Nanobody replacements against a Bradyrhizobium DUF1508 domain-containing protein

The starting design was a nanobody that sat across a strand and a helix of its target, a DUF1508 domain-containing protein from Bradyrhizobium. Every structure and outcome here was computed rather than measured, so the effects on binding are at best plausible estimates.

Target sequence: MTSSPNDHFVVTYQQGERPDRWSWEIRRRSKPLGIKMTGDGYQSDSAARFAGKQALADFLAELSKEEKLPRK

Starting design: QVQLQESGGGLVQAGESLRLSCAASGGTSSISIMGWFRQAPGKEREFVASIFIGGGRRYAMDFVKGRFTISRDNSKNTLYLQMNSLKPEDTAVYYCAAPLRYSALPRERSFDYWGQGTQVTVSS

A model of the two together, with the target as the first chain:
């Protein structure tokens, strides 16, 4: 059973009290992923969100490619 | 093309630390991700953690959070795994790996280049 395209999403958060240290994380709505997928070191919420959305797109594209791999 | 060689394994007591290294050589300019897997006796090889070039993006299994830290020295093309608070269940052969493409799922079949492995044994 495959996850829907909207099952995963990006959250962003500030690292501690540092206003120029932002992170993104990919989460799954249906159930916990069992894996932490994160990005750190961004200077703004917008930069982290943009990078996180790209990372999510990359992840979903890889899931799609593996489902379409030819049999050996 | 890409060659990977692990080092730093050994026998340690529970609670001790080890740092694994993986030297990458060959066509390394195209590598976008490097990662660690492990295989305990009688079990399938499982993903541990990976890091993307540029250093900001990391994948790590929940069971290693707080104990293992993945890092990379871009100037030396070397991947590290700092393993703290080791437990007997961490006993395994640890493998360094890299995919052909710039993105890879945190699973074995998404990685194409593999090292020979380095044994880590944690005794109680």
């Amino acid at each position: 059973m495959t996850s829907s395209p909207n099952d995963h999403f990006v959250v962003t958060y500030q690292q501690g009290e540092r206003p120029d240290r932002w992170s993104w994380e990919i989460r799954r709505r249906s159930k916990p992923l069992g894996i932490k997928m994160t990005g750190d070191g961004y200077q703004s919420d917008s930069a982290a969100r943009f990078a996180g959305k790209q990372a999510l797109a990359d992840f979903l594209a890889e899931l799609s490619k593996e489902e379409k791999l030819p049999r050996k | 093309q890409v060659q990977l060689q692990e080092s730093g394994g050994g026998l340690v007591q529970a609670g001790e630390s080890l740092r694994l290294s993986c030297a990458a050589s060959g066509g390394t300019s195209s590598i976008s991700i490097m990662g660690w897997f492990r295989q305990a006796p009688g079990k399938e090889r499982e993903f541990v953690a990976s890091i993307f070039i540029g250093g900001g993006r990391r994948y790590a299994m929940d069971f290693v959070k707080g104990r293992f830290t993945i890092s990379r020295d871009n100037s030396k093309n070397t991947l590290y795994l700092q393993m703290n608070s080791l437990k007997p269940e961490d006993t395994a052969v640890y493998y360094c790996a890299a995919p052909l493409r710039y993105s890879a799922l945190p699973r074995e079949r998404s990685f194409d280049y593999w090292g020979q492995g380095t044994q880590v044994t944690v005794s109680s």

Residues are numbered sequentially along each chain, not by an antibody scheme. The binder's Arg58, Ala60 and Asp62, running from CDR2 into the framework, formed backbone hydrogen bonds with target Thr38, Lys36 and Gly34, respectively. Binder Phe47, Met61 and Pro106 gathered around target Ile35, and binder Tyr59 lay against target Met37. In CDR2, Arg57 rested on target Trp24 and Ala55 and paired with target Asp58. CDR3 met the helix, where its Leu105 contacted target Phe59, Glu62, Leu63 and Glu66, and its Arg107, Arg109 and Ser110 made polar contacts with that last glutamate.

Each trial applied replacements to the binder and was compared with the reference, meaning the best design up to that point.

Trial 1. The replacements p.Arg58Ser and p.Pro106Leu made the nanobody less likely to bind, by the model. In the starting design, binder Arg58 had bonded to target Thr38 through its backbone, and Pro106 in CDR3 had leaned on target Ile35. The variant could not be placed reliably. Serine can make the same backbone bond, so the cost may have come from losing the long basic side chain or the proline's constraint on the loop.

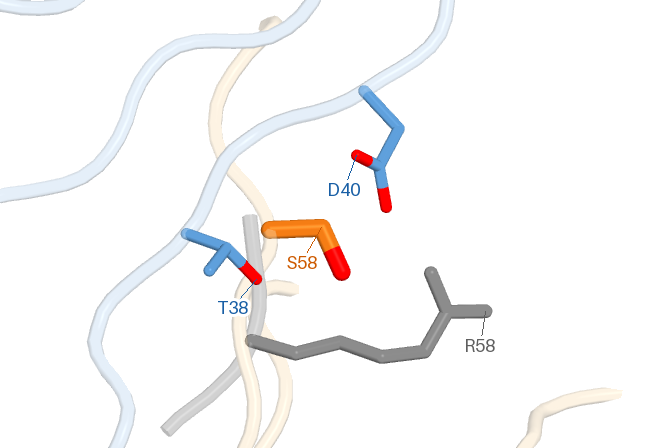
The p.Arg58Ser replacement is overlaid on the reference pose, with the old side chain gray, the new one orange, and target Thr38 and Asp40 blue. Throughout, dashed lines are the polar contacts of just the one model drawn; only those that persist from model to model count as bonds in the text.

Trial 2. With p.Arg58Ala and p.Ser103Gly, the model judged binding less likely. Binder Ser103 had only grazed target Asp58 and Glu62, and the bond from binder position 58 to target Thr38 required no particular side chain. Those contacts did not explain the decline, and no dependable arrangement emerged to show new ones.

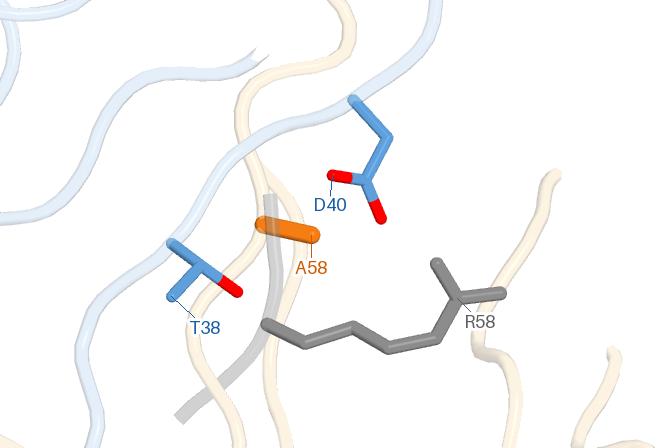
The p.Arg58Ala replacement is shown beside target Thr38 and Asp40.

Trial 3. Combining p.Arg57Asn, p.Arg58Glu and p.Leu105Ala gave a design predicted to be less likely to bind. Asparagine could not reproduce the salt bridge from binder Arg57 to target Asp58, glutamate reversed the charge beside target Thr38, and alanine lacked the bulk that leucine had set against the target helix. Any of these could have mattered, and the variant's position was uncertain.

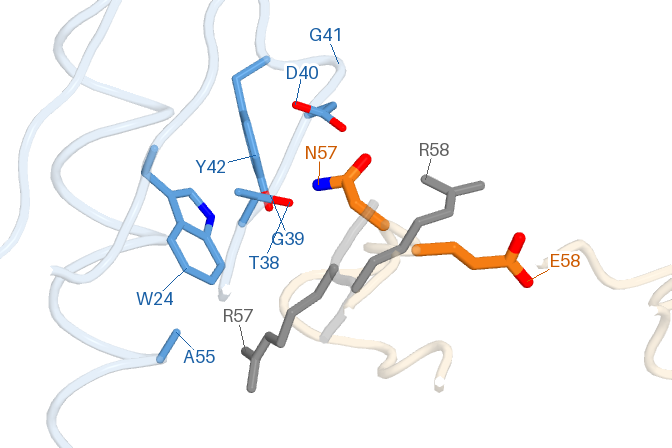
The p.Arg57Asn and p.Arg58Glu replacements are overlaid on the reference pose near target Trp24, Thr38, Asp40 and Ala55.

Trial 4. The pair p.Tyr59Asn and p.Tyr102Trp left the design far less likely to bind, according to the model. Binder Tyr59 had covered target Met37, whereas binder Tyr102 had scarcely reached target Asp58. An aromatic ring suits a methionine neighbour better than a short polar amide does, which made position 59 a plausible cause. Without a trustworthy complex, however, crowding by the tryptophan could not be excluded.

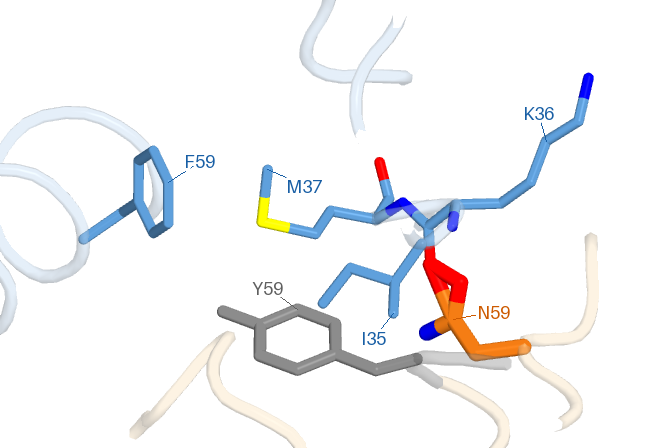
The p.Tyr59Asn replacement appears with target Ile35, Lys36, Met37 and Phe59.

Trial 5. After p.Ser32Tyr and p.Arg58Lys, the nanobody was more likely to bind, by the model, and became the reference. Binder Lys58 kept both the positive charge and the backbone bond to target Thr38. Position 32, in CDR1, had no consistent contact with the target as either serine or tyrosine. These contacts offered no explanation for the gain, and both replacements went forward together.

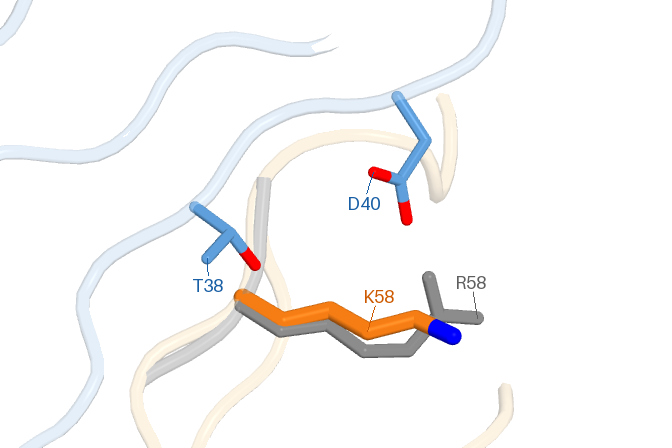
The p.Arg58Lys replacement is shown beside target Thr38 and Asp40.

Trial 6. The set p.Tyr32Ala, p.Arg57Glu and p.Lys58Arg made predicted binding far less likely. The complex was too uncertain to read. Binder position 32 had made no steady contact, and arginine at 58 simply restored the starting residue, so suspicion fell mainly on position 57. Its arginine had lain across target Trp24 and Ala55 and paired with target Asp58, which a glutamate would be expected to repel.

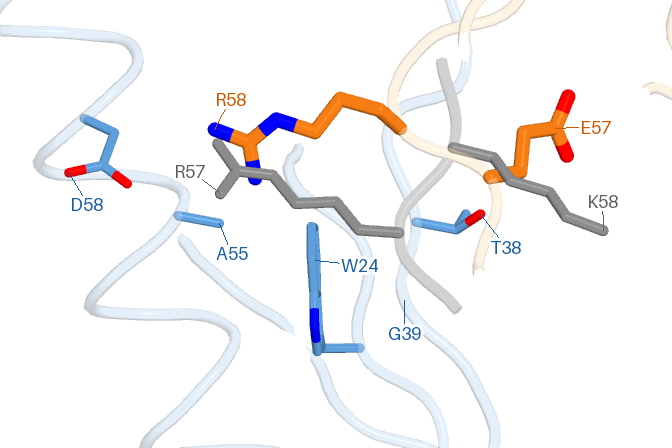
The p.Arg57Glu and p.Lys58Arg replacements are overlaid on the reference pose with target Trp24, Thr38, Ala55 and Asp58.

Trial 7. A variant carrying p.Met34Leu and p.Ser110Tyr was about as likely to bind as the reference, by the model, and was not kept. Binder position 34 had no regular target contact before or after, and Tyr110 preserved the serine's hydrogen bond to target Glu66. Binder Arg107 gained packing against that glutamate, but target Glu62 lost a salt bridge from binder Arg101 and contact with binder Ser103. The gains and losses may have cancelled.

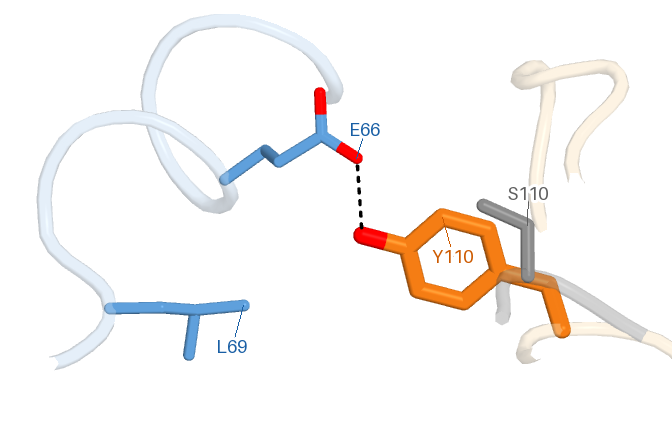
The p.Ser110Tyr replacement appears with target Glu66 and Leu69.

Trial 8. With p.Gly55Asp and p.Ser110Tyr, the model rated the design more likely to bind, and both entered the reference. Binder Tyr110 now lay against target Glu66 as well as hydrogen bonding to it, and binder Arg107 again settled onto that residue. In CDR2, Asp55 brushed target Tyr42, where glycine had made no lasting contact. Since the tyrosine was also present in trial 7, the difference could have reflected either adding Asp55 or retaining Met34 in the binder.

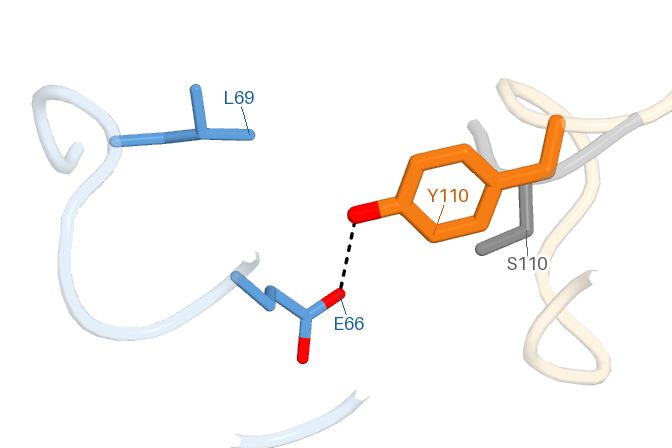
The p.Ser110Tyr replacement is drawn in this variant beside target Glu66 and Leu69.

Trial 9. Introducing p.Leu105Ala and p.Arg109Ser made binding far less likely in the prediction. Binder Leu105 had nestled among target Phe59, Glu62, Leu63 and Glu66, while binder Arg109 had formed a salt bridge with the last of these. No reliable placement was found. The shorter side chains presumably cost CDR3 both nonpolar packing and charge attraction, in unknown proportions.

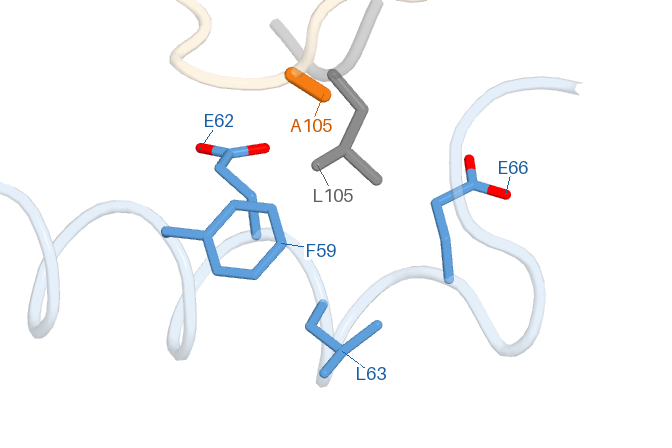
The p.Leu105Ala replacement is shown among target Phe59, Glu62, Leu63 and Glu66.

Trial 10. Together, p.Tyr102Phe, p.Ser103Arg and p.Phe111Tyr produced a design more likely to bind, by the model, and all were carried forward. Binder Phe102 rested on target Asp58, where the reference tyrosine had made no steady contact. Binder Arg103 exchanged the serine's hydrogen bond and packing for a salt bridge with target Glu62, and the backbones of binder Ala104 and Leu105 gained hydrogen bonds to the same glutamate. Binder position 111 still had no consistent partner, and binder Tyr110 lost its packing on target Glu66. A better fit to the acidic helix probably accounted for the gain, though no single replacement was isolated.

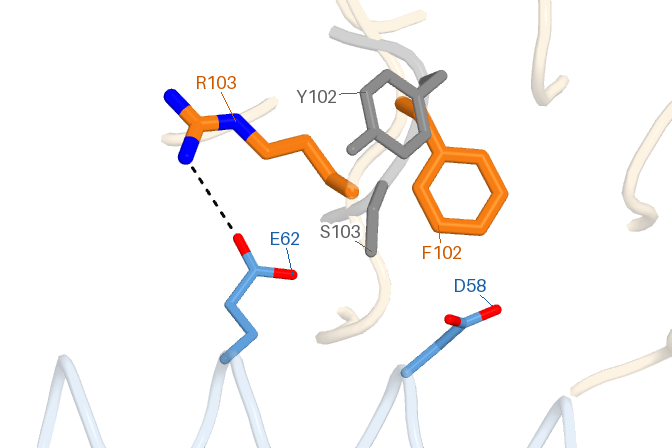
The p.Ser103Arg and p.Tyr102Phe replacements appear with target Asp58 and Glu62.

Trial 11. The replacements p.Tyr59Arg and p.Arg107Thr left the nanobody far less likely to bind, as modelled. Binder Arg59 still touched target Ile35 and Met37, as the tyrosine had, but brought a charge to that nonpolar patch. Binder Thr107 kept neither the arginine's packing nor its salt bridge with target Glu66. Elsewhere, binder Arg103 and Ala104 lost their polar bonds to target Glu62, and new packing by binder Phe102 and Ala104 apparently did not compensate.

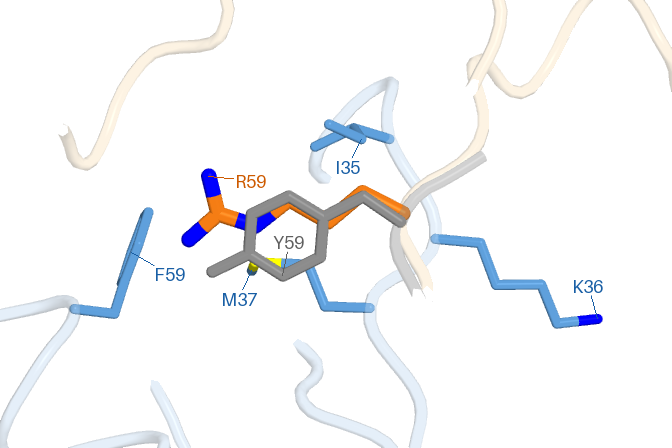
The p.Tyr59Arg replacement is shown with target Ile35, Lys36, Met37 and Phe59.

Trial 12. For p.Phe102Leu with p.Ala104Ser, the model found binding less likely. Both original residues had packed against target Asp58, and neither new one did. Binder Leu102 only skimmed target Glu62, while binder Ser104 kept the backbone bond to it and added a side-chain hydrogen bond. That addition seemed insufficient, since binder Arg103 also lost its salt bridge and binder Phe47 its contact with target Ile35.

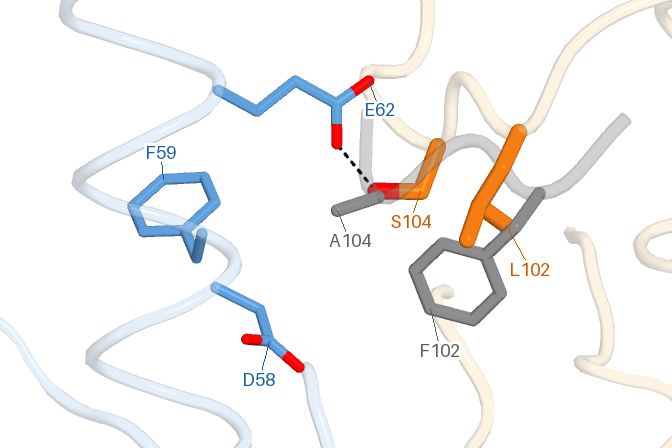
The p.Ala104Ser and p.Phe102Leu replacements are drawn beside target Asp58, Phe59 and Glu62.

Trial 13. A design with p.Lys58Met and p.Leu105Tyr was far less likely to bind, by the model. Binder Met58 retained the backbone bond to target Thr38, and binder Tyr105 touched the same helix residues as leucine, so the local contacts explained little. The visible loss was the salt bridge between binder Arg103 and target Glu62. The larger ring may have shifted CDR3, or the missing charge at binder position 58 may have mattered.

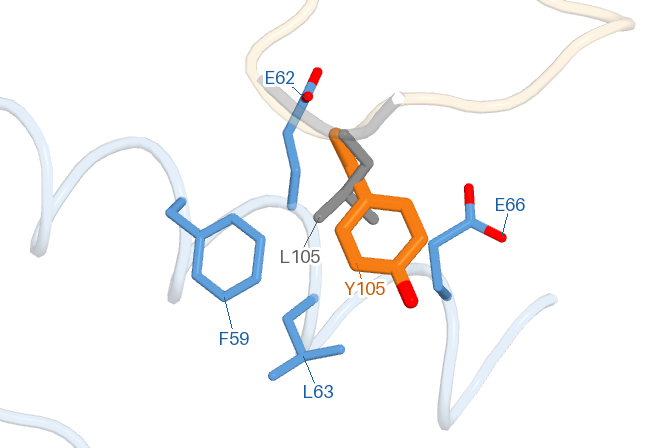
The p.Leu105Tyr replacement appears among target Phe59, Glu62, Leu63 and Glu66.

Trial 14. When p.Lys58Tyr, p.Pro106Tyr and p.Arg109Thr were combined, predicted binding became far less likely. The original residues had respectively bonded to the backbone of target Thr38, rested on target Ile35 and paired with target Glu66. The variant had no credible docked position. It lacked two positive charges and a loop-stiffening proline, and their effects could not be separated.

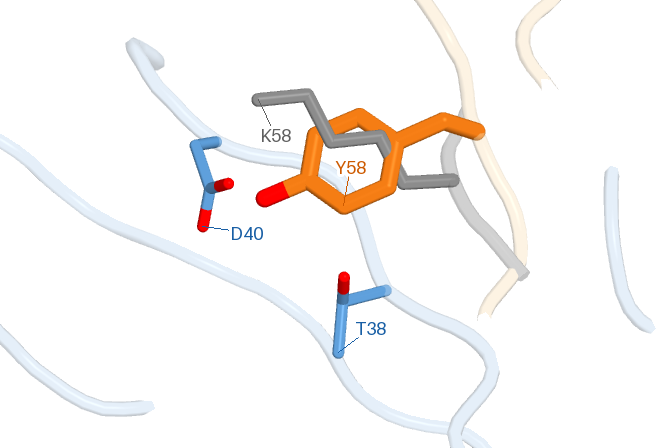
The p.Lys58Tyr replacement is overlaid on the reference pose near target Thr38 and Asp40.

Trial 15. With p.Asp55Pro and p.Arg103Tyr, the design was far less likely to bind in the model's estimate. Binder Asp55 had made only glancing contact with target Tyr42, while binder Arg103 had supplied a salt bridge to target Glu62 that tyrosine could not form. Proline might also have distorted CDR2, but the complex was too poorly defined to tell.

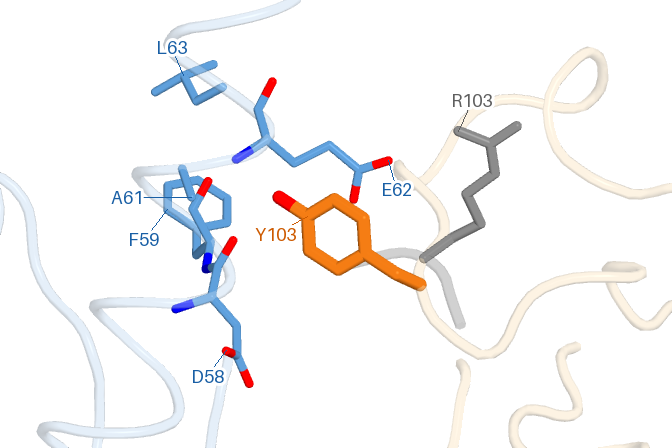
The p.Arg103Tyr replacement is overlaid on the reference pose with target Asp58, Phe59 and Glu62.

Trial 16. The combination of p.Lys58Leu, p.Tyr59Gln and p.Tyr110Glu was predicted to be far less likely to bind. Binder Leu58 and Gln59 preserved the contacts along the target strand. Binder Glu110, however, placed a negative charge near target Glu62 and Glu66, where tyrosine had provided packing and a hydrogen bond, and binder Arg103 lost its salt bridge. Repulsion was a likely contributor, and a new backbone hydrogen bond from binder Asp55 to target Tyr42 did not rescue the design.

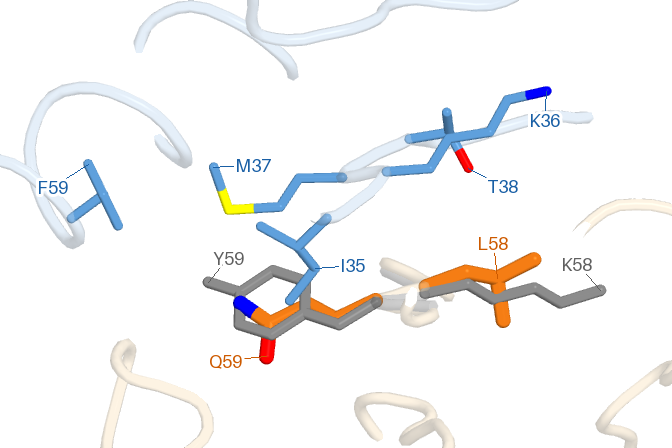
The p.Tyr59Gln and p.Lys58Leu replacements are shown with target Ile35, Met37, Thr38 and Phe59.

Trial 17. Making p.Arg57Lys and p.Arg103Lys rendered binding far less likely, by the model. The arginines had paired with target Asp58 and Glu62, and binder Arg57 had also lain on target Trp24 and Ala55. Although charge was conserved, the variant could not be positioned with confidence. At least one site therefore seemed to need arginine's reach or its flat guanidinium group, which can stack on rings and donate several hydrogen bonds.

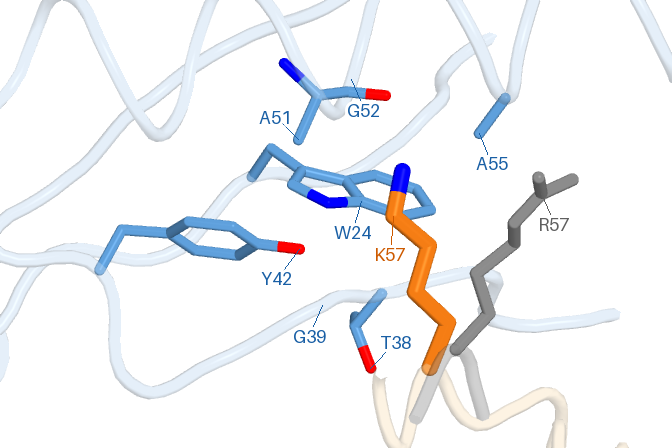
The p.Arg57Lys replacement is overlaid on the reference pose near target Trp24, Thr38, Tyr42 and Ala55.

Trial 18. The replacements p.Phe102Tyr and p.Arg103Ser gave a nanobody that the model considered far less likely to bind. The ring at binder position 102 moved from target Asp58 to target Glu62, which binder Ser103 hardly reached. Binder Ala104 and Leu105 also lost their backbone bonds to that glutamate. Because this undid trial 10 except for binder Tyr111, it suggested that the earlier gain depended on Phe102, Arg103 or both.

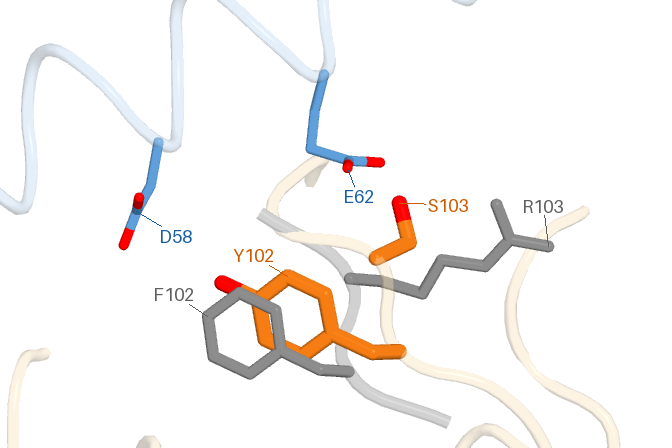
The p.Phe102Tyr and p.Arg103Ser replacements appear beside target Asp58 and Glu62.

The best design overall came from trial 10 and carried p.Ser32Tyr, p.Gly55Asp, p.Arg58Lys, p.Tyr102Phe, p.Ser103Arg, p.Ser110Tyr and p.Phe111Tyr. By the model, it was far more likely to bind than the starting design, and its interface was predicted with confidence.

Final design: QVQLQESGGGLVQAGESLRLSCAASGGTSSIYIMGWFRQAPGKEREFVASIFIGDGRKYAMDFVKGRFTISRDNSKNTLYLQMNSLKPEDTAVYYCAAPLRFRALPRERYYDYWGQGTQVTVSS

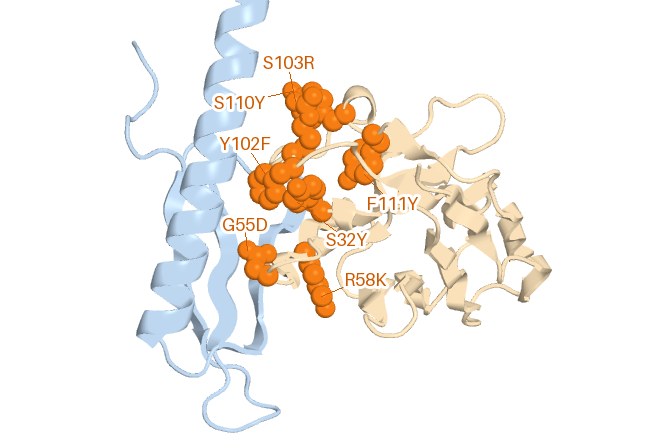
The whole final complex is shown with the target pale blue, the binder pale orange, and the side chains that differ from the start as orange spheres.

The predictions favored a binder that engaged both the target's strand and its acidic helix, although each side-chain preference was inferred from replacements made in groups. Along the strand, they favored backbone pairing from binder positions 58, 60 and 62, with a basic residue at 58. Binder Phe47, Tyr59, Met61 and Pro106 supplied largely nonpolar cover for the patch formed by target Ile35 and Met37, and arginine at binder position 57 suited the combination of target Trp24 and Asp58.

On the helix, the favored binder had phenylalanine at 102 and alanine at 104 against target Asp58, and leucine at 105 against target Phe59 and Leu63. It met target Glu62 with arginine at 103, and target Glu66 with arginines at 107 and 109 and a neutral hydrogen-bonding residue such as tyrosine at 110. The predictions disfavored designs that put acids at binder positions 57 or 110, removed the helix-facing arginines, exchanged both Arg57 and Arg103 for lysine, made Leu105 much smaller or larger, or gave up Tyr59 or Pro106.